# Varying a minibinder against a DUF2314 protein

Our target is a DUF2314 domain-containing protein from Betaproteobacteria.

Target sequence: MKKHPWILCAAAALALAAPLVQAKDLSEKAARDEIVTMKDEDPAMQKAFDKARKTLSEFLKKAANPADGTDNYALKVGLSDGRNTEYFWVTDFEQEGDRFTATLGNTPRLVRKYSAGDEVSFARTQIVDWLYMDEAKGRMMGNFTACALLTRESASSAAAFKKQYGLSCDD

Starting binder: MVIFNMMIRVTDEELEPVIDFLINEHKKLPGVDPERPVRVTVTKYPEKGGKAMFNIRIEEAEE

Co-folded model of the target and the binder:
């Protein structure tokens, strides 16, 4: 019996590299993507990052199989050049294992190796926030970094903002 | 230099109050000169149900 050293069923791993990455035109026509930097050493912001990371697996399951009445799935990602990190929201991201790809909608100011329109690749550990809309509840889920900004306001101002704009902030 | 980038779903009328909020939060940060102009950049995604997702960025303008 001859061993058939099968052809590379490792090709299955290559098949998971889903070859058609769509260059995303959304950023060029409707969007100028920007950097948000609240000091990432801020305790409230670090707590927001931690919460997003602890709940990320459940978010990704939802994003992969969106329920009716949910949309606007997005990730906030840190892009780094070894000295500087800048944070961007991306939509229409794709996941392959523990790697993600998305199209950068704006040219970073500090992290100069990236330009608007670049397809960027990032690891799960670079994700610091997530969000999606739940239309049935009329509420934005996640967006913990926005919620962190509210901790710097009076309780009444924070409550008014959350109610006005539909932020859940674990209410 | 500190840069805010927020995504939020609001009506067109609600956008300006949110921008004002972000500008005020930016001015509270250590090392920010409250008299320096800010650059506001807004990206509007397609509307759904009378609201749109907006990406809002606030940064100090370069001199």

Every structure and change in binding here is computed, and none is measured.

## The binder's helix

We begin with E25L. This variant is predicted to bind the target far better. The binder's E25, on its helix, lies against the target's E153, putting negative charges side by side. Leucine still touches E153 but carries no charge, and it also reaches the target's L149 and R152. The binder shifts, bringing its L29 onto the target's L149 and its I3 onto the target's E86 and R109. Less repulsion and more nonpolar contact probably both help. This becomes our incumbent, the design to beat.

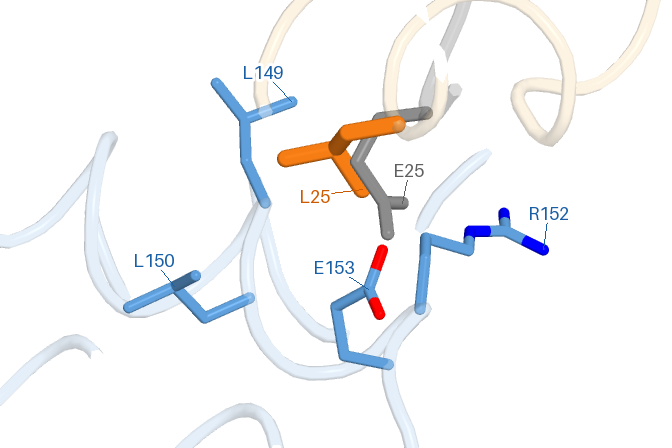
E25L beside the target's L149, L150, R152 and E153, with the old side chain gray, the new one orange and target residues blue. The close-ups each come from a single predicted structure, whose polar contacts are dashed; the description keeps to bonds found in a majority of the models.

## The second and third strands

Round two combines T41E, P46K and E59A. Predicted affinity rises above the incumbent's. On the binder's second strand, T41 only grazes the target's N106, whereas the longer E41 hydrogen-bonds to it. K46 makes a salt bridge to the target's D71, where proline has no lasting contact. On the third strand, E59A gives up a salt bridge to the target's R109.

As the binder resettles, its T43 also bonds to the target's N106, while its K48 and E62 lose their salt bridges. We cannot divide the credit, and all three mutations carry forward.

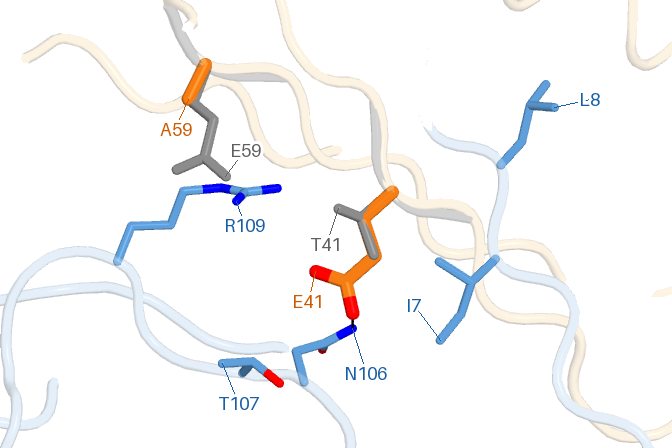
T41E and E59A near the target's N106, T107 and R109, with the old binder laid onto the new pose.

## Across the sheet and helix

For N5L, binding is expected to hold. The binder's N5, on the first strand, hydrogen-bonds with the target's K76 and the backbone of its Y87. Leucine instead rests against the target's K76, Y87, F88 and W89. Nonpolar contact seems to compensate for the lost bonds, and we keep the incumbent.

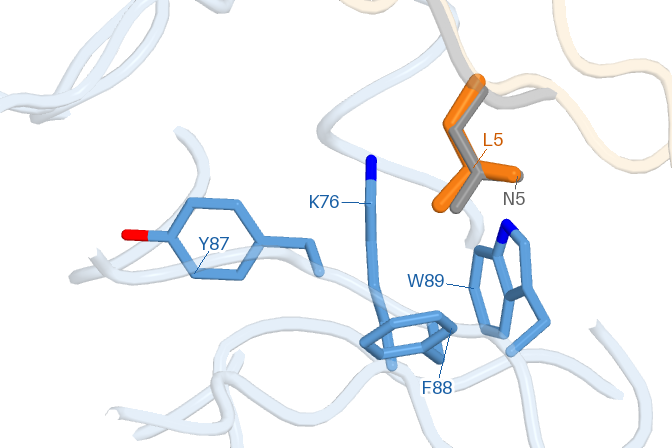
N5L among the target's K76, Y87, F88 and W89.

Once F21D is made, the modelled interaction is about as strong as before. You might expect a penalty: the binder's F21 lies against the target's L150, E153 and F161, and aspartate keeps none of that. But the binder moves, and its M6 and V18 meet the target's F161, perhaps covering for the missing ring. F21 stays.

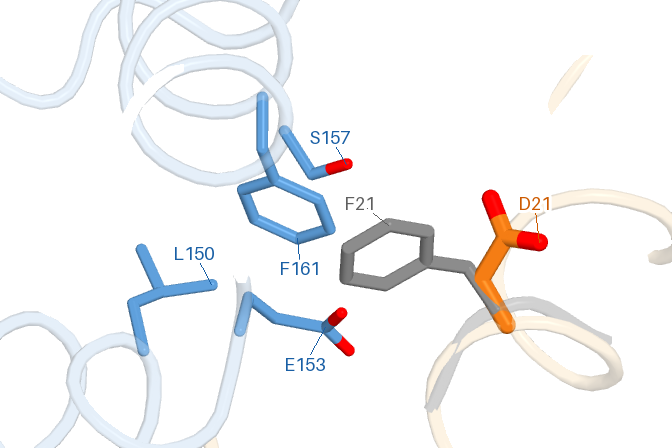
F21D with the target's L150, E153, S157 and F161.

Next comes the set M6F, E35K and K46P, which roughly matches the incumbent in predicted binding. At binder position 6, phenylalanine keeps the target's A146 and trades its L149 for F161. Loop position 35 has no stable partner with either charge. Restoring proline at 46 removes the salt bridge to the target's D71, but the binder's K48 takes it up. These exchanges may cancel out, and we carry none forward.

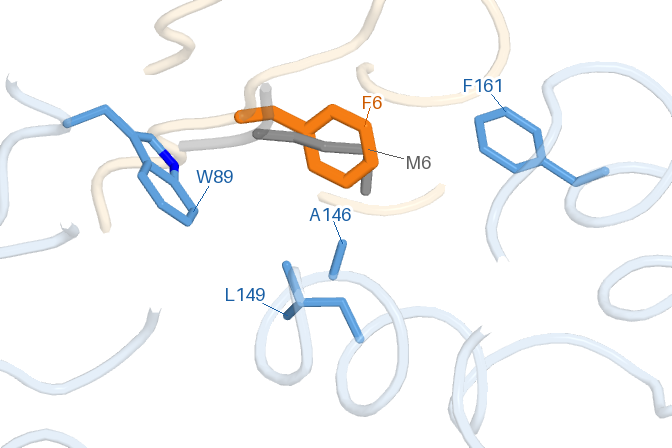
M6F near the target's W89, A146, L149 and F161.

Now take Y45N. The computed verdict is an equivalent binder. The binder's Y45, on the second strand, only skims the target's W89, T91 and N106, so there is probably little to lose when the smaller asparagine falls out of contact. The incumbent stands.

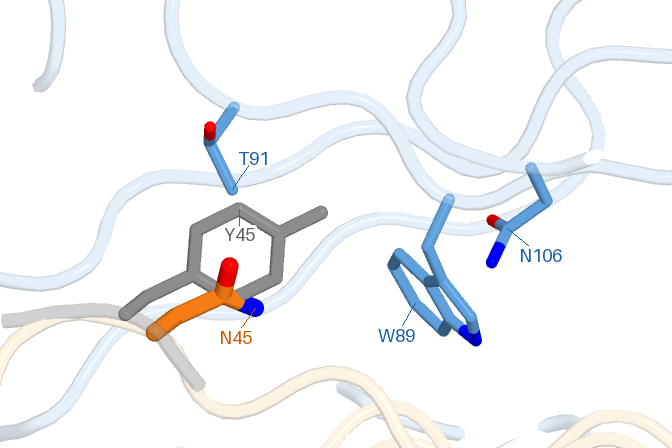
Y45N with the target's W89, T91 and N106.

## Along the first strand

The F4L variant is predicted to bind the target better. Both phenylalanine and leucine at binder position 4 lean on the target's L149, so the local contacts do not explain the gain. The pose does change, and the binder's M6 reaches the target's F161. Perhaps the smaller side chain lets the strand sit more comfortably, although that same M6 contact appears with F21D and Y45N without a gain. F4L joins the incumbent.

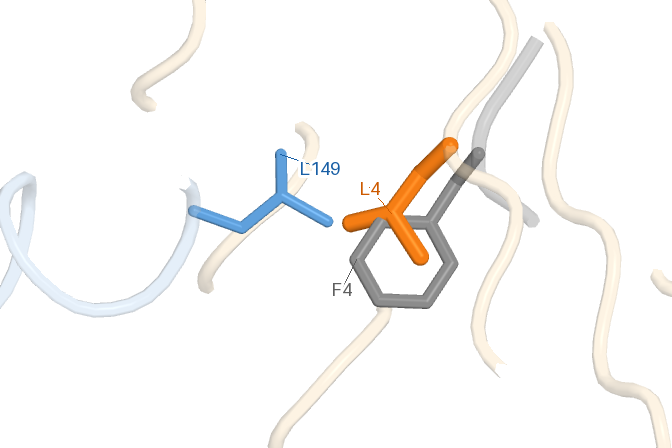
F4L beside the target's L149.

With R9Y, predicted affinity stays about level. The binder's R9 touches the target's M133 and forms a salt bridge with its E135. Tyrosine keeps only the M133 contact, but in the shifted pose the binder's K48 pairs with the target's E135, which may offset the loss. We retain arginine.

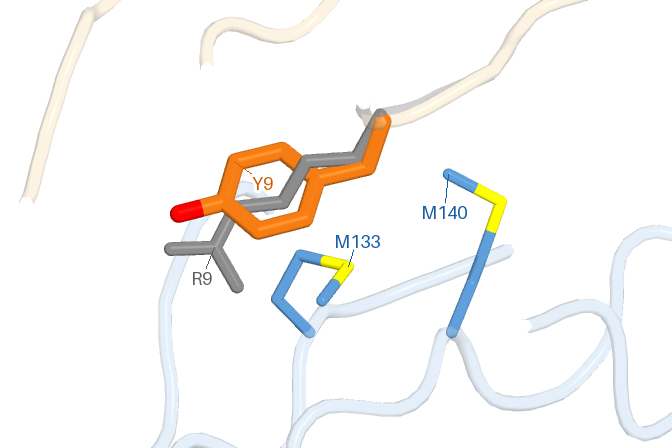
R9Y near the target's M133 and M140, with the old binder laid onto the new pose.

For V10L, we again get a prediction of little change. Valine and leucine at binder position 10 both sit against the target's Y165. That aromatic side chain seems to accept either aliphatic partner, with no reward for the extra carbon. V10 remains.

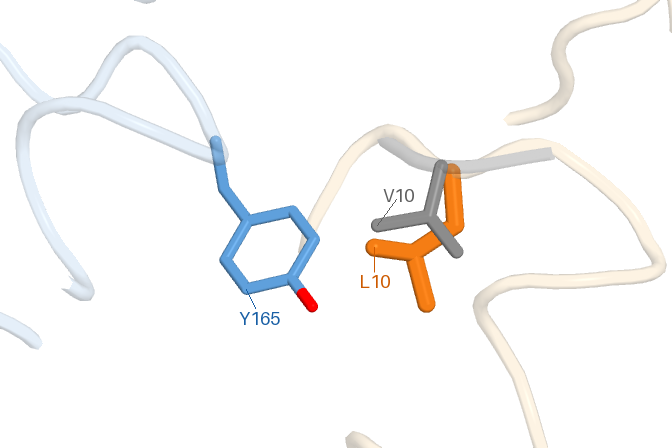
V10L beside the target's Y165.

## The second strand and the chain ends

Once V38F is made, the computed interaction is preserved. Neither side chain at this second-strand position holds a contact with the target, so the ring presumably has nothing to add. We leave it out.

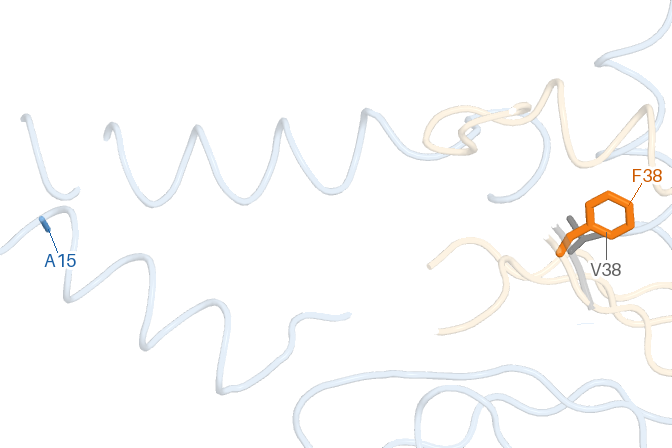
V38F with the target's A15.

V2R matches the incumbent in the prediction. In the binder's opening loop, valine has no regular partner on the target, and the longer, charged arginine finds none either. The incumbent is unchanged.

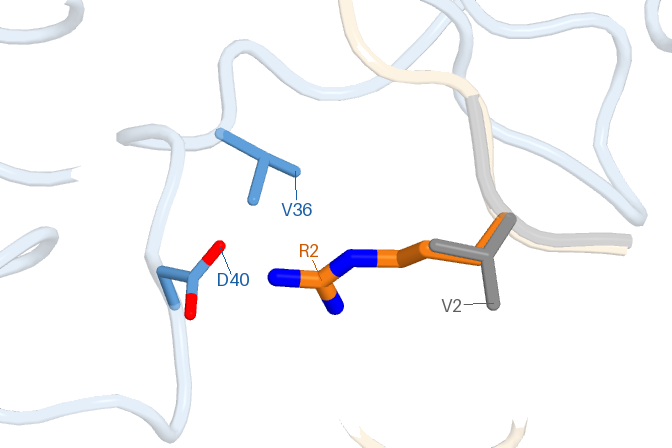
V2R with the target's V36 and D40.

At the other end of the binder, A61Y gives a predicted tie. Alanine just brushes the target's R109, and tyrosine makes no persistent contact. Elsewhere, the binder's E41 gains a hydrogen bond to the target's backbone at T107, while its N5 loses the one at Y87, possibly an even trade. We keep alanine.

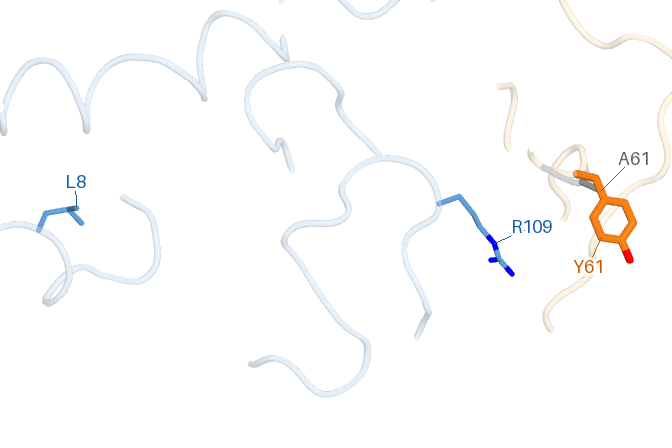
A61Y with the target's L8 and R109.

## Back across the helix and strands

Round thirteen brings M7E, L25K and E60H. This variant is predicted to bind far worse. It cannot be placed reliably on the target, so we can reason only from the incumbent. There, the binder's M7 nestles against the target's W89 and L131, its L25 covers the target's L149, R152 and E153, and its E60 makes a backbone hydrogen bond with the target's R109.

Burying a charge is costly, so charging positions 7 and 25 is a plausible cause, but no single mutation can be blamed. All three are dropped.

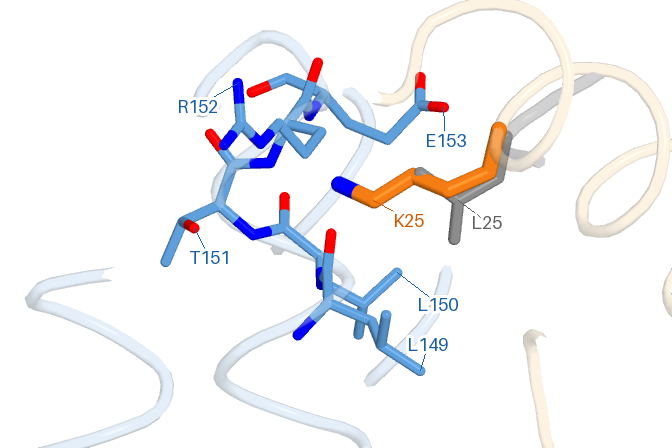
L25K near the target's L149, R152 and E153, with the variant laid onto the earlier design's pose.

With N5D, modelled affinity stays close to the incumbent's. Aspartate keeps the packing and backbone hydrogen bond with the target's K76. It lacks asparagine's side-chain donor, and the bond to the backbone of the target's Y87 disappears. As with N5L, that bond looks dispensable. N5 stays.

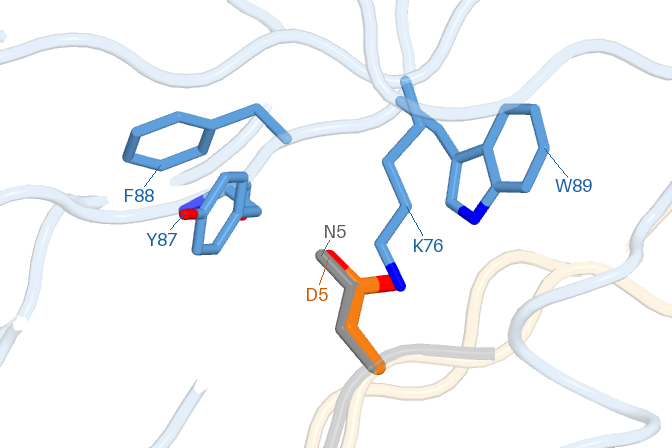
N5D among the target's K76, Y87, F88 and W89.

For N5D together with K46R and A59S, binding is expected to fall sharply. The binder moves, and its D5 leaves the target's K76 and only grazes L149. The binder's K46 lightly touches the target's D71 and N72, as its A59 does the target's R109, but neither replacement holds a contact.

Since N5D alone is tolerated, the damage presumably involves the other mutations, with or without it. Their faint contacts do not explain so large a loss. We keep the incumbent.

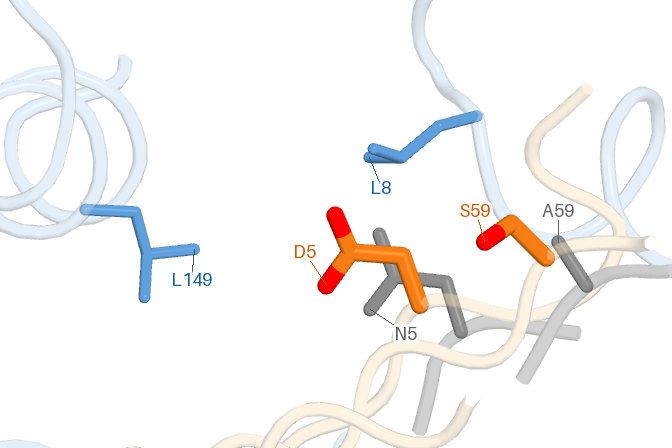
N5D and A59S with the target's L8 and L149, with the old binder laid onto the new pose.

Once M7L is made, the predicted interaction is maintained. Like methionine, leucine lies against the target's W89 and L131 and keeps the backbone hydrogen bond to its N143, although the binder's N5 loses some contact as the pose shifts. This suggests that a similarly sized nonpolar side chain is enough here. M7 is retained.

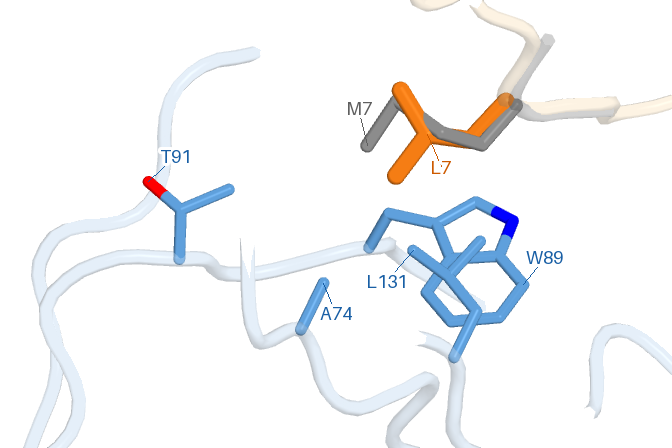
M7L among the target's A74, W89, T91 and L131.

## The whole interface

Our best design overall carries F4L, E25L, T41E, P46K and E59A. It is predicted to bind far better than the start, with a confidently modelled interface.

Final binder: MVILNMMIRVTDEELEPVIDFLINLHKKLPGVDPERPVRVEVTKYKEKGGKAMFNIRIAEAEE

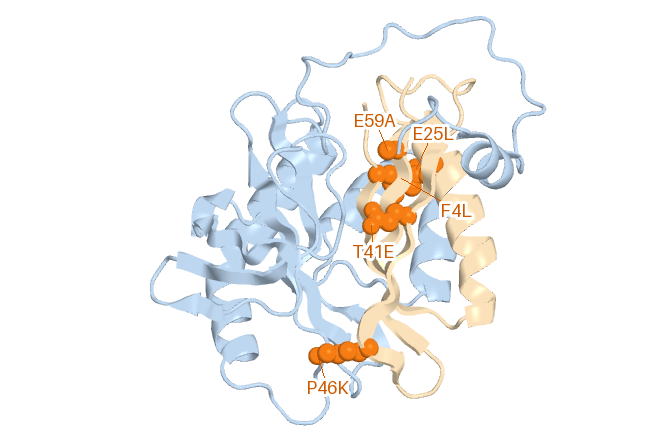
The final complex, with the target pale blue, the binder pale orange and side chains that differ from the start as orange spheres.

So what does this target want? Most clearly, the predictions favor leucine over glutamate at binder position 25, facing the target's L149, R152 and E153. They also favor a largely nonpolar first strand: leucine over phenylalanine at 4, against the target's L149; methionine or leucine at 7, against its W89 and L131; and valine or leucine at 10, against its Y165. The binder's M6 and I8 extend that surface over the target's F161.

Around this core, the predictions favor the binder's E41, K46 and A59 as a group, near the target's N106, D71 and R109. They tolerate the single replacements tried at binder positions 5, 9 and 21, despite the contacts there, and show no benefit from those at the loosely engaged 2, 38, 45 and 61.

What they disfavor is an acid at 25 beside the target's E153, the set that charges 7 and 25 alongside E60H, and N5D combined with K46R and A59S.